# Side-chain edits in a nanobody against a Streptomyces HEAT repeat protein

The starting design is a 112-residue nanobody that sits against a largely helical surface of a HEAT repeat domain-containing protein from Streptomyces. All structures and binding outcomes here are computer predictions, not measurements.

Target sequence: MGWTYGLIASDPAVRGVALVRLADAERNTRDALDRYNRTWRRRYSLRRKAAHRNYEEIRKHSLPDVLWDRPAGPDIVAWPGLPYALLFLEWEARYPQEWTRHAKAWGTKQGLIRDVAVAHHDETVRAKLADLIEIVVQRPYRCKDREYVRAARAVDGDDLRTRLQTAARSDNPWARRHAGYILWLLDRPEVPNTRHVWRTWLAAASGE

Starting nanobody: EVQLVESGGGLVQAGGSLRLSCVASGISLVGNQLAWYRQPPGNERDWVATIFLVLTDYADSVKGRFTVSRDNAKNTLYLQMNSLEPEDTATYYCWDDRHAIWGQGTLVTVSS

The predicted pose of the binder on its target:
């Protein structure tokens, strides 16, 4: 799975190689699943058991499939798949058109942000989550971007607030809007992030 | 000023070891995708290793001999090079993909 770092590389040629490797991994997973499914009449046989183990092993080398194995709660902190989860989110954040074309897993994006946000992470993962929030506030809203408010609350601190304050003062109107909203919510931890709260905040910010 | 500075290069006999360092100033390396490249004399710059969080990947020619790592507290990227071969002779560069910047390089010479 080390080849997956190429999905977020700044060089489009490196991303192209990684996309080929991704397609190969998906094909291998599909072939292994088909082989397992062809053993359905042999439900207690060694052949079916072996085919199932082979499918599970091959699936661990594919995105987003490996991310379905994530543990609940605080165990996600030590999960070996956590770097791939963060990479998958960064891929959507940095290259949204490529992610949409080749992966387009909105439910996985939502679930990953929610599951990562409930745990207490070290400084490195906290800094990576702050990076993702900083990227996402710079752009027009994309599906499930609202979930990043959960991440922002989880990694709230001087580093994140400095980044959001810079974005809120920038020339980018999307950054001013999205970072301004997140900063407003961080000051009000009891306020839920709902569509109603967003619309109310936006109307007040626009109508002043 | 934003910069990456490599160090730790030098002359070493075949079979020896070296550890390269890349120290960043003006930026944080924490969480960034970072890489080592090398340029053998008279040749193009070749990829050596990449690190993203705890994920690492290596060129086939160095796999099992080289290890990339980082120290967040020192804002430093490392390349541990073991079982060095004359073919490893090159100028080694660190790369921060987030900021698209190179270091100036450190020369490694592996003698027979």
């Amino acid at each position: 799975m080390g080849w997956t770092y190429g999905l977020i590389a700044s060089d489009p040629a490196v991303r192209g190689v990684a996309l080929v490797r991704l397609a190969d991994a998906e094909r291998n997973t599909r072939d292994a699943l088909d082989r397992y499914n062809r053993t359905w009449r042999r439900r207690y046989s060694l052949r079916r058991k072996a085919a199932h183990r082979n499918y599970e092993e091959i699936r661990k080398h594919s995105l987003p499939d490996v991310l379905w194995d994530r543990p609940a709660g605080p165990d996600i902190v030590a999960w070996p798949g956590l770097p791939y989860a963060l990479l998958f989110l960064e891929w959507e954040a940095r290259y949204p058109q490529e992610w949409t074309r080749h992966a387009k897993a909105w439910g996985t994006k939502q679930g990953l942000i929610r599951d990562v946000a409930v745990a207490h992470h070290d400084e490195t993962v906290r800094a990576k989550l702050a990076d993702l929030i900083e990227i996402v506030v710079q752009r027009p809203y994309r599906c499930k971007d609202r979930e990043y408010v959960r991440a922002a609350r989880a990694v709230d601190g001087d580093d994140l607030r400095t980044r959001l304050q810079t974005a809120a003062r920038s020339d980018n109107p999307w950054a001013r809007r999205h970072a301004g909203y997140i900063l407003w919510l961080l000051d009000r931890p009891e306020v839920p992030n709902t569509r109603h709260v967003w619309r109310t905040w936006l109307a007040a910010a626009s109508g002043e | 000023e934003v910069q990456l500075v490599e160090s730790g290069g030098g002359l070493v006999q075949a079979g020896g070891s070296l550890r390269l360092s890349c120290v960043a100033s003006g930026i944080s390396l924490v969480g960034n995708q970072l890489a080592w490249y090398r340029q053998p004399p008279g040749n193009e710059r070749d990829w050596v290793a990449t690190i993203f969080l705890v994920l690492t990947d290596y060129a086939d020619s160095v796999k099992g001999r080289f290890t990339v790592s980082r120290d967040n507290a020192k804002n430093t990227l490392y390349l541990q090079m073991n079982s060095l071969e004359p073919e490893d002779t090159a100028t080694y560069y660190c790369w921060d993909d987030r900021h698209a910047i190179w270091g100036q390089g450190t020369l490694v010479t592996v003698s027979s």

Residues are numbered sequentially along each chain, not by an antibody scheme. The nanobody's CDR1 lies against the target's Thr124, Lys128 and Tyr5. CDR2 covers Tyr5, Ile8 and the helix bearing Pro83 to Leu87, while CDR3 meets Ala9, Ser10 and Arg94. Each step edits the working design, the best so far, and is compared with it.

1. Asp57Lys alters a CDR2 residue that rests against the target's Tyr5. As a result of this edit, predicted affinity decreases sharply. The variant has no reliable modelled placement, so its contacts are unknown. A long, positively charged side chain may fit poorly beside Tyr5. The edit is dropped.

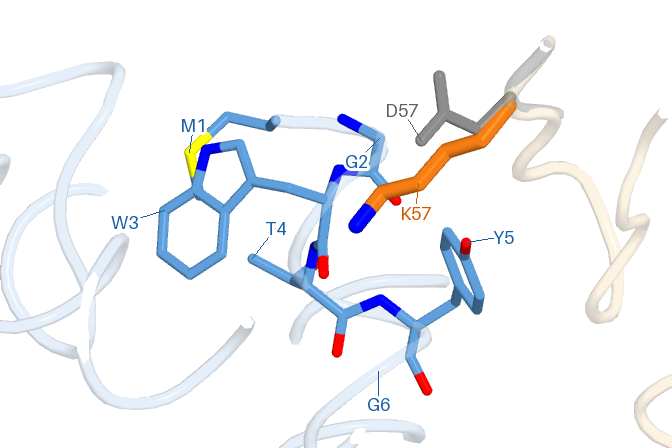
Asp57Lys, overlaid on the earlier pose near target Gly2 and Tyr5, with the old side chain gray, the new one orange and target residues blue. Here and below, any dashes link polar atoms that lie close in one sampled model; the description keeps to bonds found in a majority of the models.

2. A change is made in CDR3, Asp97Leu. The aspartate touches the target's Ala9, hydrogen-bonds to Ser10 and its backbone, and forms a salt bridge with Arg94. The predicted outcome for binding is a steep decline. No dependable binding arrangement emerges, plausibly because leucine cannot hydrogen-bond to this loop through its side chain. Asp97 stays.

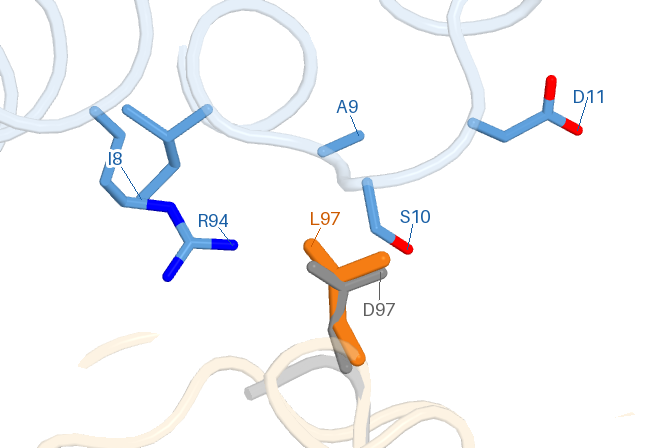
Asp97Leu, overlaid on the earlier pose near target Ala9, Ser10 and Arg94.

3. Under evaluation next is Arg98Tyr, which replaces a CDR3 arginine lying close to the like-charged Arg94 of the target. The result is predicted to be a much looser binder than the working design. Its position on the target is uncertain. Removing a repulsion cannot explain the loss, but the arginine may be attracted to the target's nearby Asp131 and Glu134. It is retained.

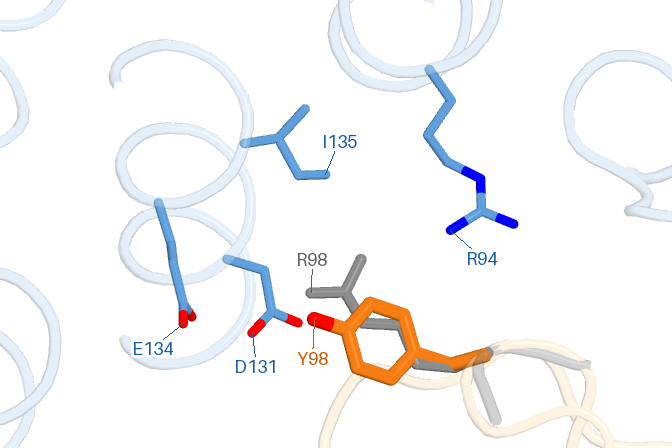
Arg98Tyr, overlaid on the earlier pose near target Arg94, Asp131 and Glu134.

4. Variant Leu53Gln changes a CDR2 residue that nestles against the target's Pro83 and Leu86. Its computed affinity is far lower than that of the working design. The model cannot place it with confidence. A polar amide is probably a poor partner for these two nonpolar residues, and Leu53 is kept.

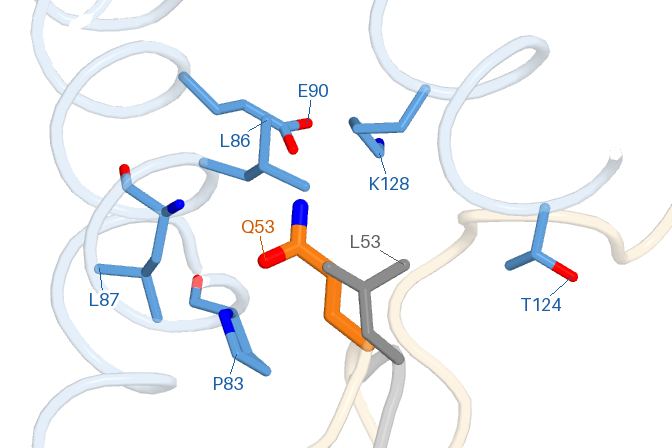
Leu53Gln, overlaid on the earlier pose near target Pro83, Leu86 and Leu87.

5. Asp97Gln returns to the aspartate that contacts the target's Ala9, Ser10 and Arg94. Should the binder carry this edit, its affinity is expected to fall steeply. Again the modelled placement is unreliable. Glutamine can form hydrogen bonds, but its extra methylene may push the amide out of register with Ser10. The edit is discarded.

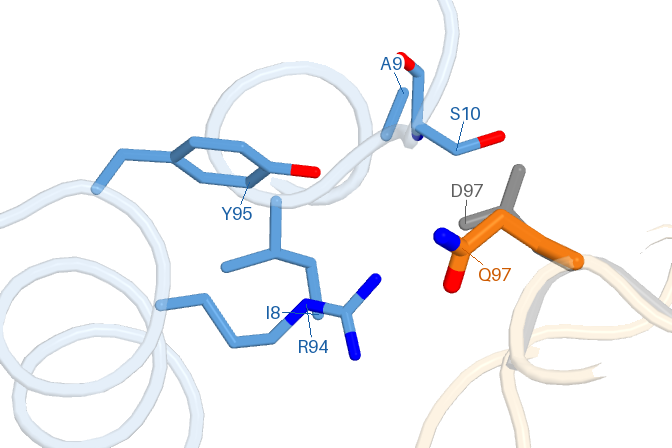
Asp97Gln, overlaid on the earlier pose near target Ala9, Ser10 and Arg94.

6. Gly31Ser adds a side chain to a CDR1 residue whose backbone hydrogen-bonds to the target's Lys128. As a result, predicted affinity increases. Serine keeps that bond, lies against Ala127 and Lys128, and gains a hydrogen bond to Asp131. Its small hydroxyl group seems to reach an unused partner without displacing the backbone. Ser31 joins the working design.

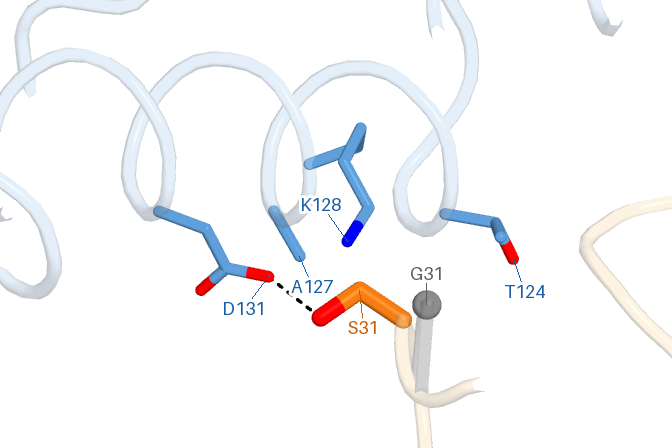
Gly31Ser with target Ala127, Lys128 and Asp131.

7. The next change is Asp97His. In the current model, the aspartate still touches the target's Ala9 and hydrogen-bonds to Ser10, though it no longer pairs with Arg94. The computed outcome is a large decline in binding. No trustworthy arrangement is found, and the ring may be too bulky or wrongly shaped for the loop. Asp97 remains.

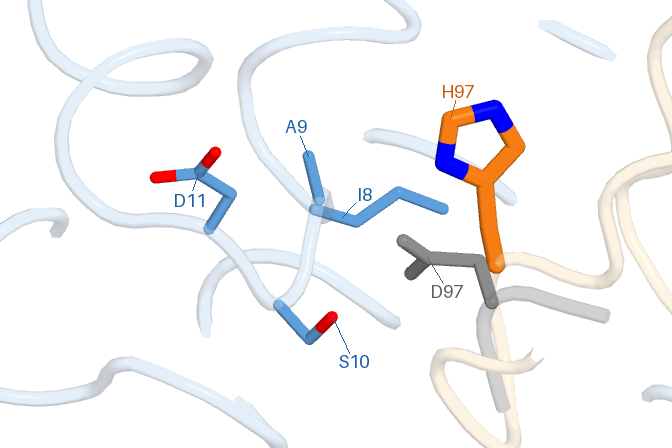
Asp97His with target Ile8, Ala9 and Ser10.

8. Asp97Asn is evaluated at the same contact with the target's Ala9 and Ser10. The variant is predicted to bind about as tightly as the working design. Asparagine touches Ala9 and hydrogen-bonds to the backbone of Ile8 and Ser10, while the binder's Gln33 gains contact with Ile8. This suggests that a short, hydrogen-bonding side chain matters more here than negative charge. With no clear gain, the edit is not adopted.

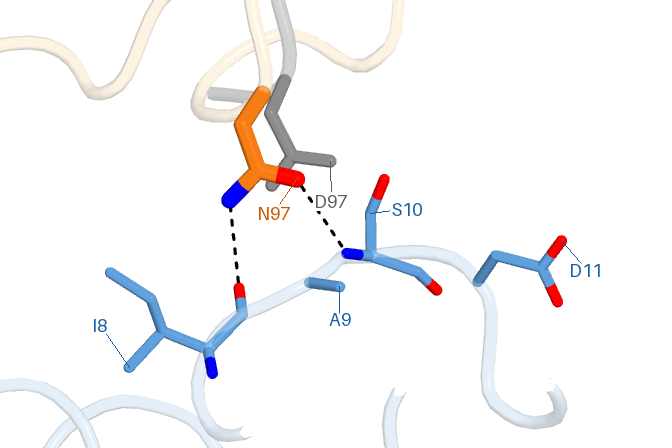
Asp97Asn with target Ile8, Ala9 and Ser10.

9. Variant Phe52Tyr adds a hydroxyl to the CDR2 ring that sits against the target's Ile8, Leu87 and Lys128. Its predicted affinity is higher than that of the working design. Tyrosine preserves all three contacts and hydrogen-bonds to Glu90. The gain probably comes from pairing with this acid at no cost to nonpolar packing. Tyr52 is carried forward alongside Ser31.

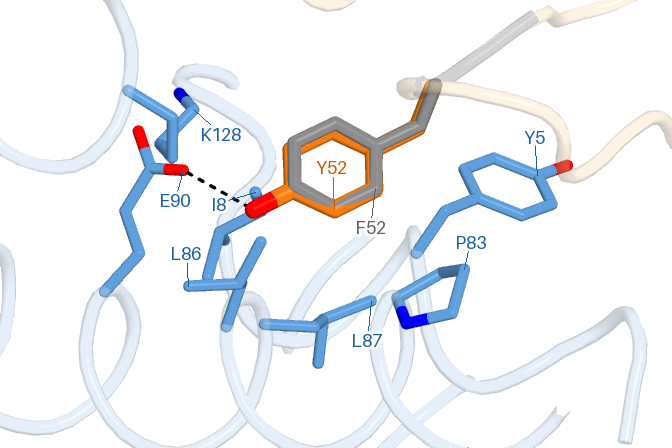
Phe52Tyr with target Ile8, Leu87, Glu90 and Lys128.

10. Val30Ile enlarges a CDR1 side chain that touches the target's Thr124. With this edit, affinity is expected to hold roughly steady. Isoleucine reaches Glu123 and Ala127 as well as Thr124, but the wider contact brings no evident benefit, perhaps because it lies at the rim of the interface. Val30 stays.

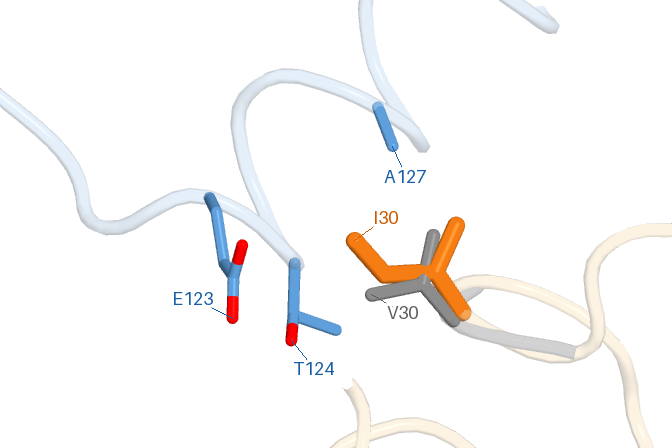
Val30Ile with target Glu123, Thr124 and Ala127.

11. Asp97Tyr puts an aromatic ring in place of the aspartate that contacts the target's Ala9 and Ser10. As a result, computed affinity drops greatly. Tyrosine only grazes Ser10, and the hydrogen bonds at this position disappear, although the binder's Gln33 picks up contact with Ile8. The ring is likely too large to engage the loop as aspartate and asparagine do. The edit is rejected.

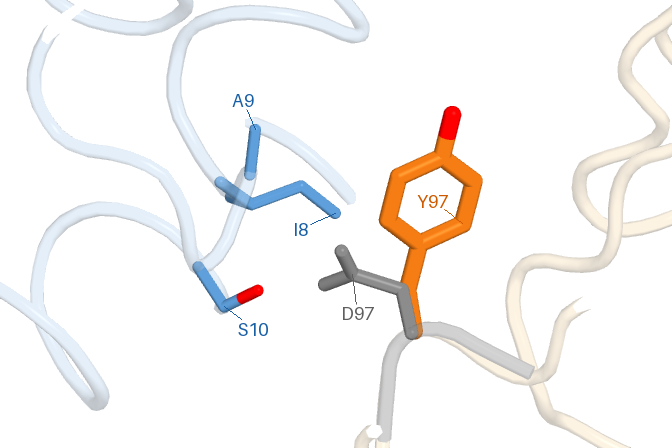
Asp97Tyr with target Ile8, Ala9 and Ser10.

12. Another change is made in CDR3, Trp95Tyr, where the tryptophan makes only glancing contact with the target's Ser10. The predicted outcome is essentially no change in binding. Tyrosine forms a hydrogen bond to Ser10, which may merely replace one that the serine could make with water. The working design keeps Trp95.

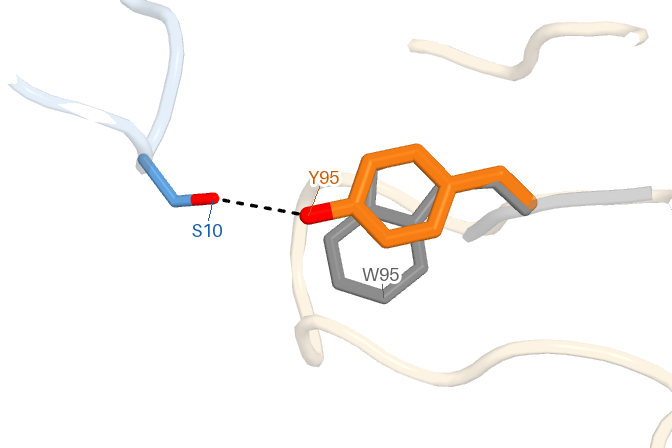
Trp95Tyr with target Ser10.

13. The edit evaluated here is Asp57Asn, at a residue now resting against the target's Gly2 and Tyr5. The result is modelled as about as tight a binder as the working design. Asparagine retains only the Tyr5 contact. Elsewhere, the binder's Leu55 gains contact with Tyr5, and Gln33 loses its hydrogen bond to that residue's backbone. Negative charge appears dispensable here, so lysine's earlier effect more likely reflects its length or positive charge. Asp57 is retained.

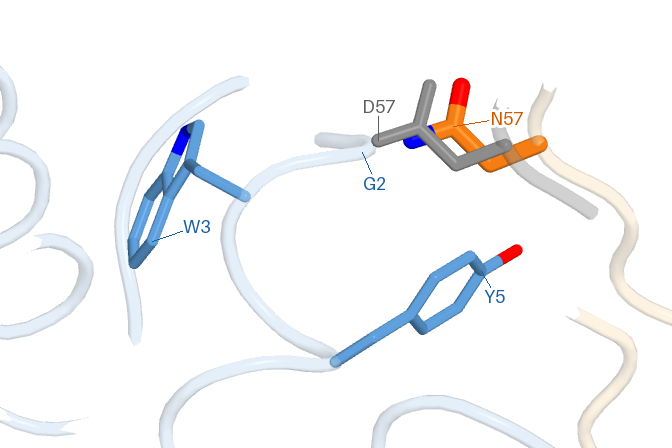
Asp57Asn with target Gly2 and Tyr5.

14. Variant Gln33Leu replaces a CDR1 residue that lies against the target's Tyr5 and hydrogen-bonds to its backbone. Computed affinity is higher than for the working design. Leucine gives up the hydrogen bond but contacts Tyr5, Ile8 and Ala9, and the binder's Val30 now also reaches Ala127. Covering this nonpolar patch seems to be worth more than the lost bond. Leu33 enters the working design.

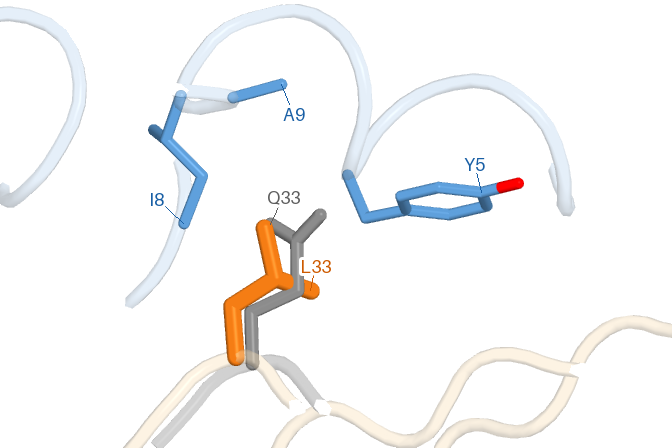
Gln33Leu with target Tyr5, Ile8 and Ala9.

15. Tyr52Gln replaces the ring that contacts the target's Ile8, Leu87 and Lys128 and hydrogen-bonds to Glu90 and the Leu87 backbone. Should the binder carry it, affinity is predicted to fall sharply. Glutamine touches only Ile8. The binder also loses the contact of Val30 with Ala127 and a hydrogen bond from Asp57 to Tyr5. A flexible amide apparently cannot fill the space that either aromatic ring occupies, and Tyr52 is kept.

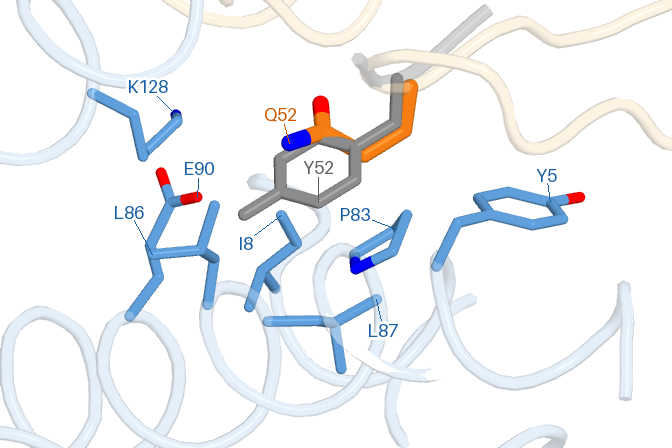
Tyr52Gln with target Ile8, Leu87, Glu90 and Lys128.

The best design overall is Gly31Ser/Gln33Leu/Phe52Tyr. It is predicted to bind far better than the starting nanobody, and its interface is modelled with confidence.

Final nanobody: EVQLVESGGGLVQAGGSLRLSCVASGISLVSNLLAWYRQPPGNERDWVATIYLVLTDYADSVKGRFTVSRDNAKNTLYLQMNSLEPEDTATYYCWDDRHAIWGQGTLVTVSS

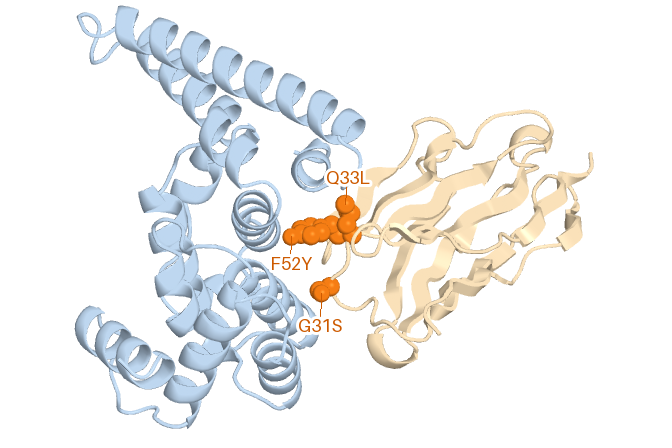
The whole final complex, with the target pale blue, the binder pale orange and the side chains changed by Gly31Ser/Gln33Leu/Phe52Tyr as orange spheres.

For this target, the predictions favor a nonpolar core with well-placed polar groups around it. Binder position 52 suits an aromatic ring against the target's Ile8, Leu87 and Lys128, preferably tyrosine, which also reaches Glu90. Leucine is favored at 33, over the target's Tyr5, Ile8 and Ala9, and at 53, against Pro83 and Leu86. Serine at 31 supplies a hydrogen bond to the target's Asp131. Positions 57 and 97 accept the short, polar aspartate or asparagine, facing the target's Tyr5 and Ser10 respectively. Arginine is favored at 98, where in the final model it forms salt bridges with the target's Asp131 and Glu134, despite lying near Arg94 and Arg163.

The predictions argue against glutamine in the core at 33, 52 or 53, lysine at 57, tyrosine at 98, and longer, bulkier or nonpolar side chains at 97. Additional contacts from isoleucine at 30 or tyrosine at 95 bring no clear predicted gain.